Mutating an antibody Fv against a DUF4174 domain

The starting design was an antibody Fv whose heavy chain (HC) and light chain (LC) both lay against a DUF4174 domain-containing protein from Acetobacteraceae. The structures and binding outcomes described here were all predictions, with no experimental measurements behind them.

Target sequence: MALGLMTLMGATQSPSRLVIVVGQPNDPRVIQQHATLDQDAAALRERDVVVRGMTPEAAQHEWPDPGDKPEVIFEVLLIGKDGGVKLRRTTPVASSEITRLIDTMPMRQREMK

Starting design: VH: QVQLLQSGAELVRPGASVTLSCKASGYDFAYSTMHWVKQTPVRGLDWIGAFDLVTDFIASNQKVKGRAILTADKSSSTAYMELRSLTSEDSAVYYCTRQPLSGLMDVWGTGTTVTVSS VL: DVLMTQTPLSLPVSLGGQASISCRSSQSLVADDGSNALEWYLQKPGQSPKLLIYKASERFSGVPDRFSGSGSGTDFTLKISRVETEDLGVYYCFQRLEYPRTFGGGTKLEIK

Predicted starting complex, target first:
């Protein structure tokens, strides 16, 4: 019963890996990156990946070093289930590169067994 | 500047429930995880649970599973923890602390004291 | 669940002396990127906890260099040189490798 309300609130049952696409929504690289990831949504979901977009301005507030002020125009991050950044690129990344990297990780290999 | 404002002290009876709030400002609440931590003199710090606001994943300590309900209102940047079926062992200071995308619990609230007395 | 065991529970030191605090985990804290998912926190009397060390050995912004973390895998150490009165409080190790997150039991640093 209360579980139906949790479903409506969007809670997941297991931790996720994150792919964060940083950039302005109208940036061609952002549009390309989301399109690429959407085409491979099933493979990404099988590896517990959730994809989110974020503006460069919002990204500045997510790192704890207040002295780090460079504006990030476009960036792609893969964040592991431990919260650590596993991949960081300033150009669009193929979904296969992301899934291949995840498949080399000890945590992923344990999940598959 | 990043801040976490916690609700005021609570005095409650055994068997009741209480809801604690943690209002965030100065960062993008929806791109973070909010953690709740209990402190008592005997046990020190005990991790209670977390609400990953990016993915809506919720985890909690097995000792409080089913009694601690974590929710959030993204429009008001406020995280909540409801503790049900209170006993004297729930008397503690409860902290919220944020985990931004960097993964570090770098900012903590000032704590909410909960006193459960008969 | 990852059990975190700290020793000692109470650590009296002289001002200007050195303190050494041990933390052991029930399983390896080495993450997928090779770093250790181990943090150290200090809670001074009457204050909220504060992050000191992350990735076992990296000092958080503003933490003096007399604090140093070391160790890998399951065995970790926090060392405090030239102890000052502002260092007094309870020190906790914390693992963030997996859920549930877990703290060590704490080490109270106090003056002899």
């Amino acid at each position: 019963m209360a579980l139906g309300l949790m479903t409506l609130m969007g809670a997941t049952q297991s931790p996720s890996r994150l792919v964060i696409v940083v950039g302005q929504p109208n940036d061609p690289r952002v549009i390309q990156q989301h399109a690429t990831l959407d085409q491979d949504a099933a493979a990404l979901r099988e590896r517990d990946v959730v994809v989110r977009g974020m503006t460069p301005e919002a990204a500045q507030h997510e790192w704890p070093d207040p002295g780090d002020k460079p504006e990030v125009i476009f960036e792609v991050l893969l964040i592991g289930k431990d919260g650590g950044v596993k991949l960081r690129r300033t150009t669009p990344v193929a979904s296969s590169e992301i899934t291949r990297l995840i498949d080399t990780m000890p945590m992923r290999q344990r999940e598959m067994k | 500047q990043v801040q976490l404002l916690q609700s005021g002290a609570e005095l409650v009876r055994p068997g009741a429930s209480v809801t604690l709030s943690c209002k965030a400002s100065g960062y993008d609440f929806a791109y973070s995880t909010m953690h709740w931590v209990k402190q008592t003199p005997v046990r020190g710090l005990d991790w209670i649970g977390a609400f990953d606001l990016v993915t809506d994943f919720i985890a909690s300590n097995q000792k409080v599973k089913g009694r601690a309900i974590l929710t959030a209102d993204k429009s008001s940047s406020t995280a909540y923890m409801e503790l049900r079926s209170l006993t004297s062992e729930d008397s503690a200071v409860y902290y919220c602390t944020r985990q931004p995308l960097s993964g570090l619990m770098d900012v903590w609230g000032t704590g909410t004291t909960v006193t459960v007395s008969s | 669940d990852v059990l975190m065991t700290q020793t000692p529970l109470s650590l009296p030191v002289s001002l200007g002396g050195q303190a050494s605090i041990s933390c052991r985990s029930s399983q390896s804290l080495v993450a997928d990127d090779g770093s250790n998912a181990l943090e150290w926190y200090l809670q001074k009397p009457g204050q909220s906890p504060k992050l000191l060390i992350y990735k076992a050995s990296e000092r958080f912004s503003g933490v003096p260099d007399r604090f140093s973390g070391s160790g890998s895998g399951t065995d970790f150490t926090l060392k405090i040189s030239r102890v000052e009165t502002e260092d007094l409080g309870v020190y906790y190790c914390f693992q963030r490798l997996e859920y549930p997150r877990t703290f060590g039991g704490g080490t109270k640093l106090e003056i002899k």

Numbering ran sequentially along each chain, not by an antibody scheme. The HC covered a largely hydrophobic strand surface that included target Leu18, Ile20, Met54 and Ile79, along with the stretch from target Glu62 to Pro64. The LC reached target Asp82, Lys86 and Met105 to Met107, and both chains touched target Pro15. Each variant was built on and compared with the template, meaning the best design up to that point.

The first variant had glutamate in place of LC Asp32, and its predicted affinity fell sharply relative to the template. In CDR-L1, Asp32 had rested against target Met105, Pro106 and Met107 and hydrogen-bonded to the Met107 backbone. Glutamate kept the charge but added a methylene, and the variant could not be placed reliably on the target. The site may have needed the shorter reach of aspartate.

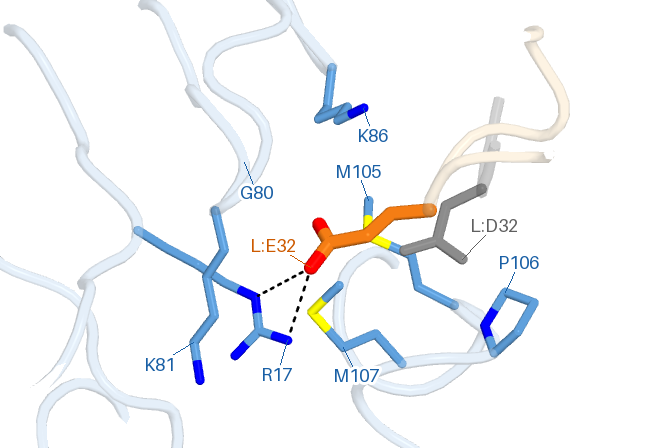
Glutamate in place of LC Asp32 near target Lys86 and Met105 to Met107, with the old side chain gray, the new one orange and target residues blue. Throughout, dashed lines are the polar contacts of just the one model drawn; some don't hold up in repeat predictions, and the text doesn't count them.

With leucine in place of LC Tyr99, the variant was predicted to bind far more weakly than the template. This CDR-L3 tyrosine had lain against target Pro15, and without it no dependable binding position emerged. Aromatic rings stack well on proline, and branched leucine probably could not supply the same flat face.

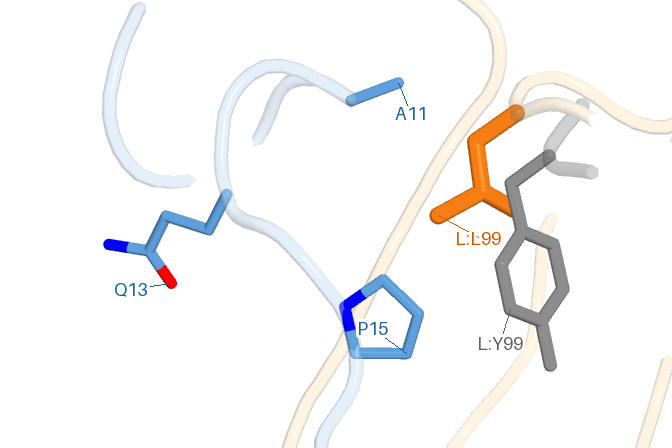
Leucine in place of LC Tyr99, with target Ala11, Gln13 and Pro15.

Serine in place of LC Asp33 brought a large loss in computed affinity. The aspartate had formed a salt bridge with target Lys86 while sitting close to the like-charged target Asp82. Serine removed both the attraction and the repulsion, and the complex became uncertain, suggesting that the salt bridge outweighed the awkward neighbor.

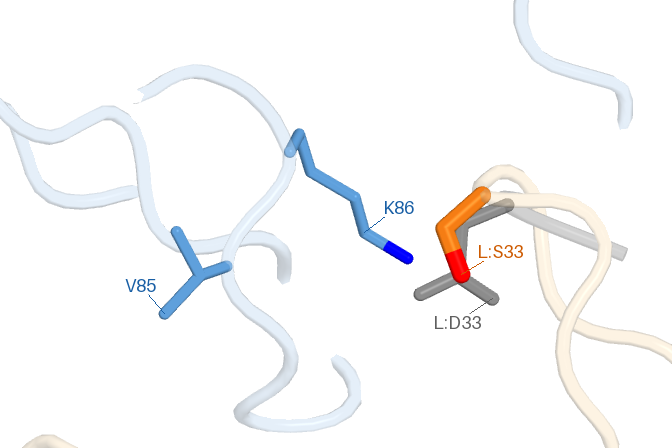
Serine in place of LC Asp33, with target Val85 and Lys86.

For the variant with methionine in place of LC Asp32, predicted affinity dropped steeply. A hydrophobic side chain might seem suited to two target methionines and a proline, but methionine could not reproduce the carboxylate's hydrogen bond to the target Met107 backbone. As with glutamate, the side chain was longer and the binding position was left in doubt.

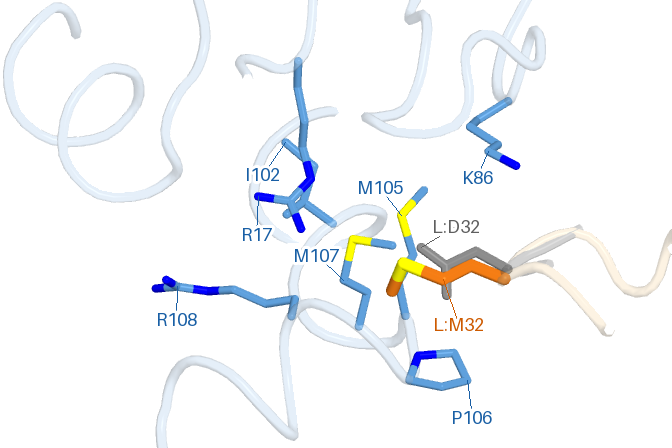
Methionine in place of LC Asp32, overlaid on the earlier design's pose, with target Arg17, Lys86 and Met105 to Arg108.

Given tryptophan in place of HC Phe57, the variant was expected to bind about as well as the template. The larger CDR-H2 ring still covered target Gln13, Ser14 and Pro15 and added a hydrogen bond to the Gln13 backbone. However, HC Val54 lost its packing against target Arg52, which may have offset the gain. Phenylalanine stayed.

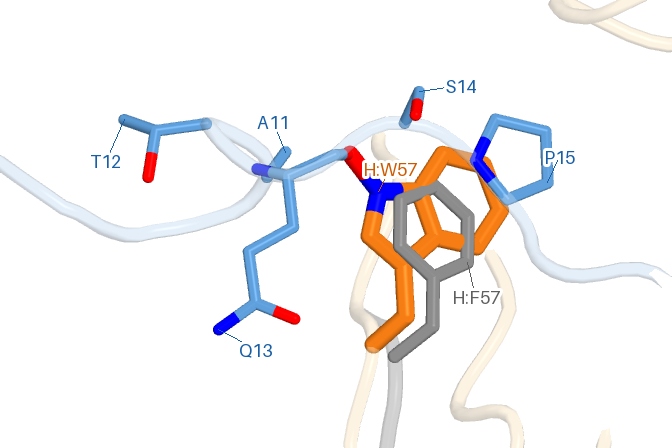
Tryptophan in place of HC Phe57, with target Ala11 to Pro15.

Glycine in place of HC Asp28 gave essentially no change in modelled affinity. This CDR-H1 aspartate had only grazed target Ala58 and Glu62, whereas the glycine backbone hydrogen-bonded to Glu62. The Fv also shifted, costing the hydrogen bond from HC Tyr31 to target Gly53 and the contacts of HC Pro100 and the HC Leu101 backbone with target Glu62. The exchange apparently came out even, and the mutation was not kept.

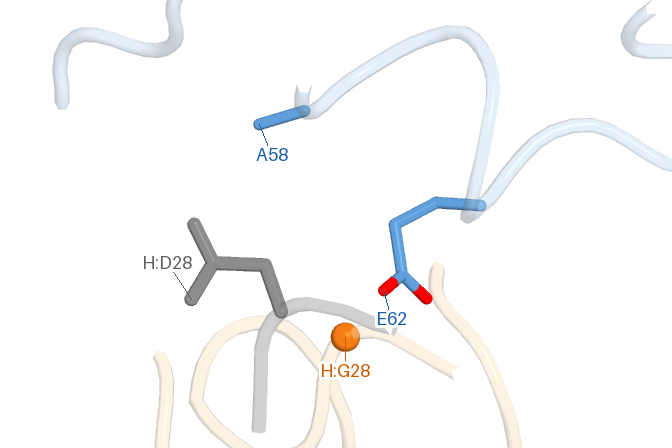
Glycine in place of HC Asp28, with target Ala58 and Glu62.

With methionine in place of HC Tyr31 and isoleucine in place of HC Leu101, predicted affinity rose. Tyr31 had touched target Gly53 and Met54 and hydrogen-bonded to the Gly53 backbone; methionine instead lay along target Arg52 and Met54. In CDR-H3, isoleucine kept the contacts with target Ile20 and Ile79 but gave up those with Met54 and Glu62, including a backbone hydrogen bond. The two side chains may have fitted the hydrophobic surface better, though the contacts alone did not explain the gain and neither mutation could be credited separately. Both entered the template.

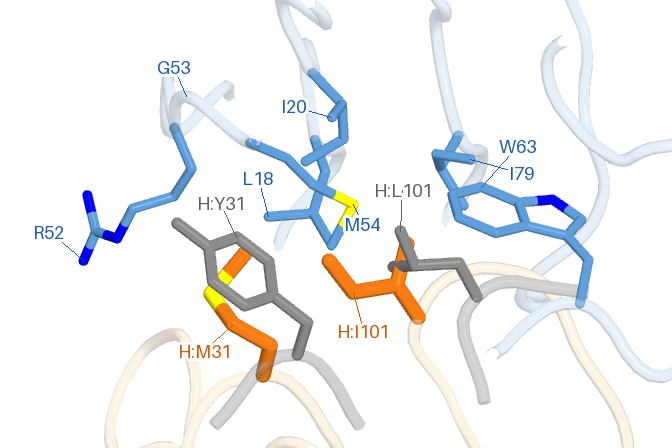
Methionine in place of HC Tyr31 and isoleucine in place of HC Leu101, with target Leu18, Ile20, Arg52 to Met54, Trp63 and Ile79.

A variant with leucine in place of HC Tyr27 and tyrosine in place of LC Asp33 was predicted to bind much more weakly. Tyr27 had brushed target Glu62, while leucine made no lasting contact. The new LC tyrosine touched target Lys86 and hydrogen-bonded to its backbone but could not form the salt bridge. The Fv moved, separating HC Ile101 from target Ile20 and LC Phe60 from target Pro64. The lost charge was a plausible cause, given the serine result, although the HC mutation may have contributed.

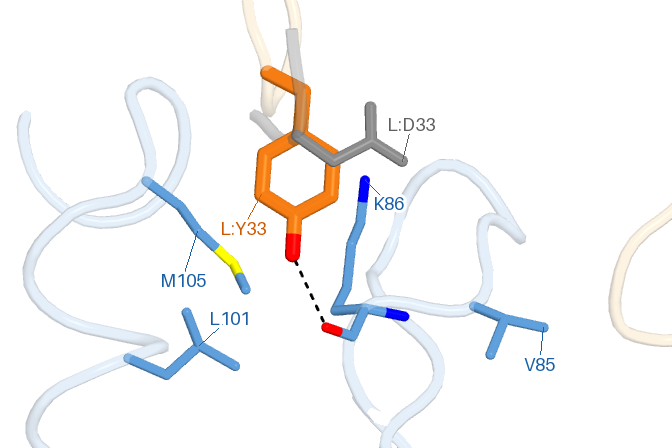
Tyrosine in place of LC Asp33, with target Val85, Lys86, Leu101 and Met105.

Serine in place of LC Asp32, together with phenylalanine in place of LC Leu97, produced a large loss in computed affinity. Leu97 had been only at the fringe of target Asp82 and Met107, and the variant yielded no trustworthy arrangement to inspect. Serine may have been a poor substitute for the carboxylate at the target Met107 backbone, but crowding by phenylalanine could not be excluded.

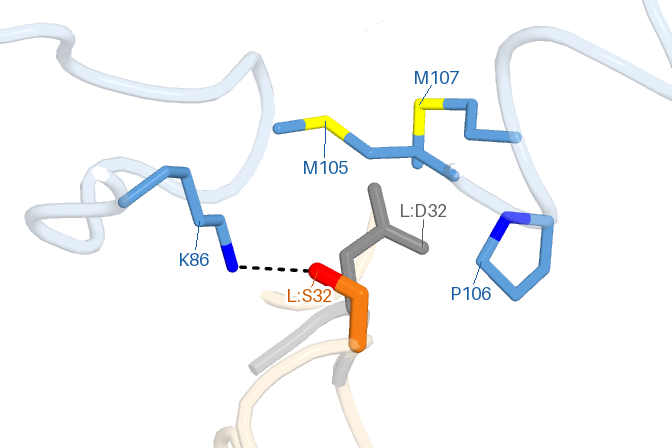
Serine in place of LC Asp32, with target Lys86 and Met105 to Met107.

For glutamine in place of LC Arg96, predicted affinity fell a long way. The CDR-L3 arginine had hydrogen-bonded to the backbone of target Asp82, while the shorter, neutral glutamine found no stable partner. As the Fv shifted, HC Ser102 gained a hydrogen bond to the target Gly83 backbone, but HC Thr55, HC Ile101 and LC Asp33 lost their packing against target Ser16, Ile20 and Lys86, respectively. Arginine thus seemed to help position the whole Fv.

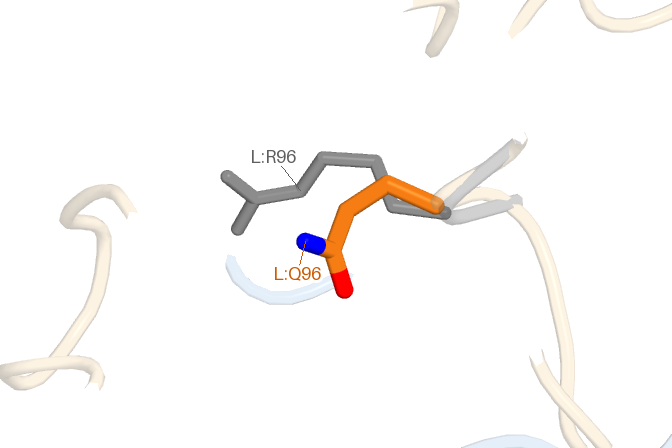
Glutamine in place of LC Arg96, with the old binder overlaid on the new pose and no target residue near enough to be drawn.

With glutamate in place of HC Leu104 and tryptophan in place of LC Phe60, the variant was expected to bind more weakly. Both original residues had leaned on target Pro64, and neither replacement held on to the target. The Fv shifted, and HC Ser102 parted from target Trp63. A charge and a bulkier ring may each have suited this small nonpolar spot poorly, but their effects were not separated.

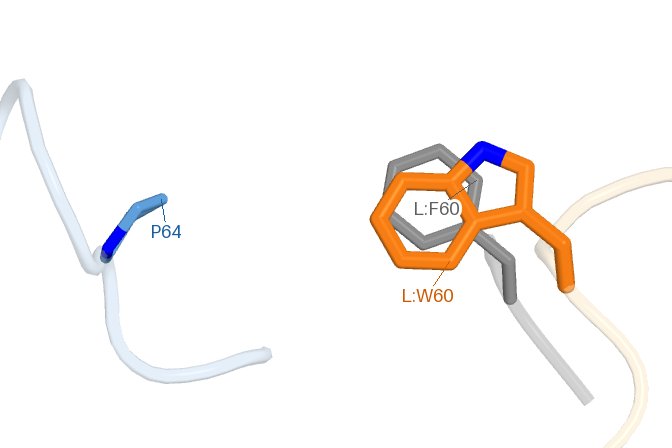
Tryptophan in place of LC Phe60, with target Pro64.

Isoleucine in place of HC Val54 gave a gain in modelled affinity. Like valine, it touched target Leu18 and Arg52 and made a backbone hydrogen bond to Arg52. Elsewhere, HC Ile101 gained contacts with target Glu62 and Leu77, and the HC Gly26 backbone bonded to target His61, while HC Thr55 left target Ser16. The extra carbon probably filled the site better and subtly reseated the HC. Isoleucine was carried forward.

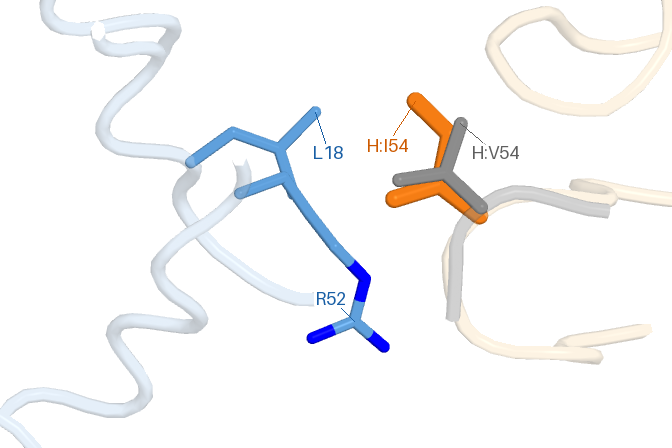
Isoleucine in place of HC Val54, with target Leu18 and Arg52.

For glycine in place of HC Pro100, predicted affinity increased. Proline had pressed against target Glu62, which glycine scarcely reached, but HC Arg98 now formed a salt bridge with that glutamate. Hydrogen bonds from HC Ser102 and LC Arg96 to the backbones of target Glu62 and Gly83, respectively, were lost. Removing the rigid ring likely gave CDR-H3 room or freedom to pair the charges. Glycine joined the template.

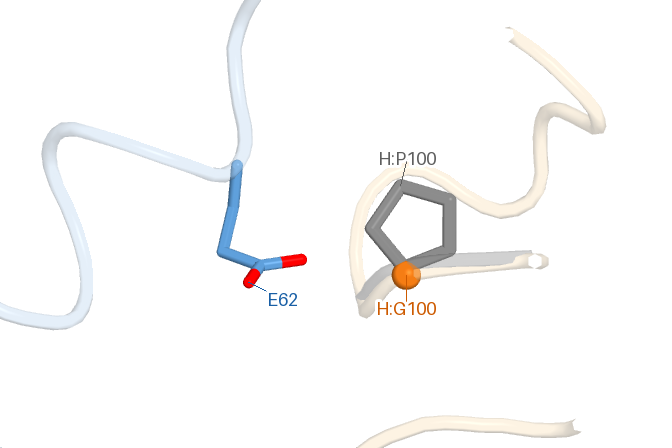
Glycine in place of HC Pro100, with target Glu62.

With tyrosine in place of HC Met31 and valine in place of HC Ile54, both starting residues, the variant was predicted to bind far more weakly. Methionine had by now been touching target Ile20, Arg52 and Met54; tyrosine regained the Gly53 contact and hydrogen bond but kept only Met54 of those three. Valine had the same partners as isoleucine. Hydrophobic fit appeared to count for more than the restored bond, though the loss belonged to the pair.

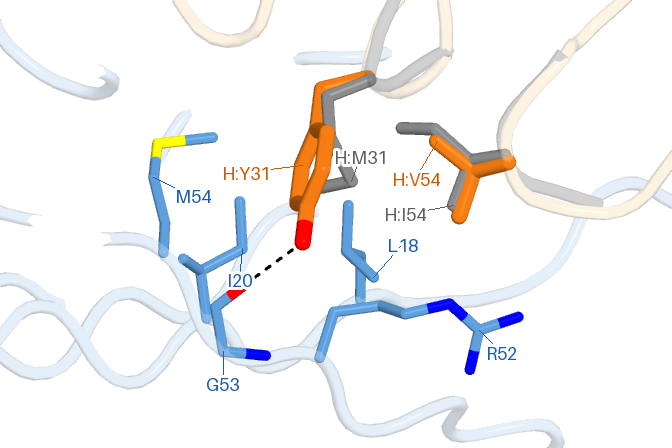
Tyrosine in place of HC Met31 and valine in place of HC Ile54, with target Leu18, Ile20 and Arg52 to Met54.

The best design overall carried HC Met31, Ile54, Gly100 and Ile101 with an unchanged LC. It was predicted to bind far better than the start, with a confidently modelled interface.

Final design: VH: QVQLLQSGAELVRPGASVTLSCKASGYDFAMSTMHWVKQTPVRGLDWIGAFDLITDFIASNQKVKGRAILTADKSSSTAYMELRSLTSEDSAVYYCTRQGISGLMDVWGTGTTVTVSS VL: DVLMTQTPLSLPVSLGGQASISCRSSQSLVADDGSNALEWYLQKPGQSPKLLIYKASERFSGVPDRFSGSGSGTDFTLKISRVETEDLGVYYCFQRLEYPRTFGGGTKLEIK

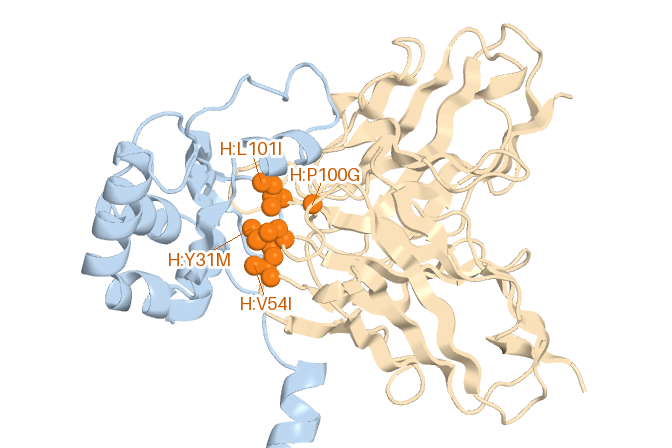
The whole final complex, with the target pale blue, the binder pale orange and the side chains that differ from the start as orange spheres.

On the HC side, the predictions favored aliphatic side chains against the target's strands: Met31 at target Ile20, Arg52 and Met54, Ile54 at target Leu18 and Arg52, and Ile101 at target Leu77 and Ile79. They also favored glycine at HC 100, with HC Arg98 pairing with target Glu62. Either phenylalanine or tryptophan served at HC 57, beside target Gln13 to Pro15.

On the LC side, they favored keeping Asp32 for the target Met107 backbone, Asp33 for target Lys86, Arg96 for the target Asp82 backbone and Tyr99 for target Pro15. Target Pro64 was better served by LC Phe60 and HC Leu104 than by the bulkier and charged pair tried. The changes to avoid were lengthening LC Asp32, neutralizing those LC charges, removing the ring at LC 99, and trading hydrophobic fit for an extra hydrogen bond.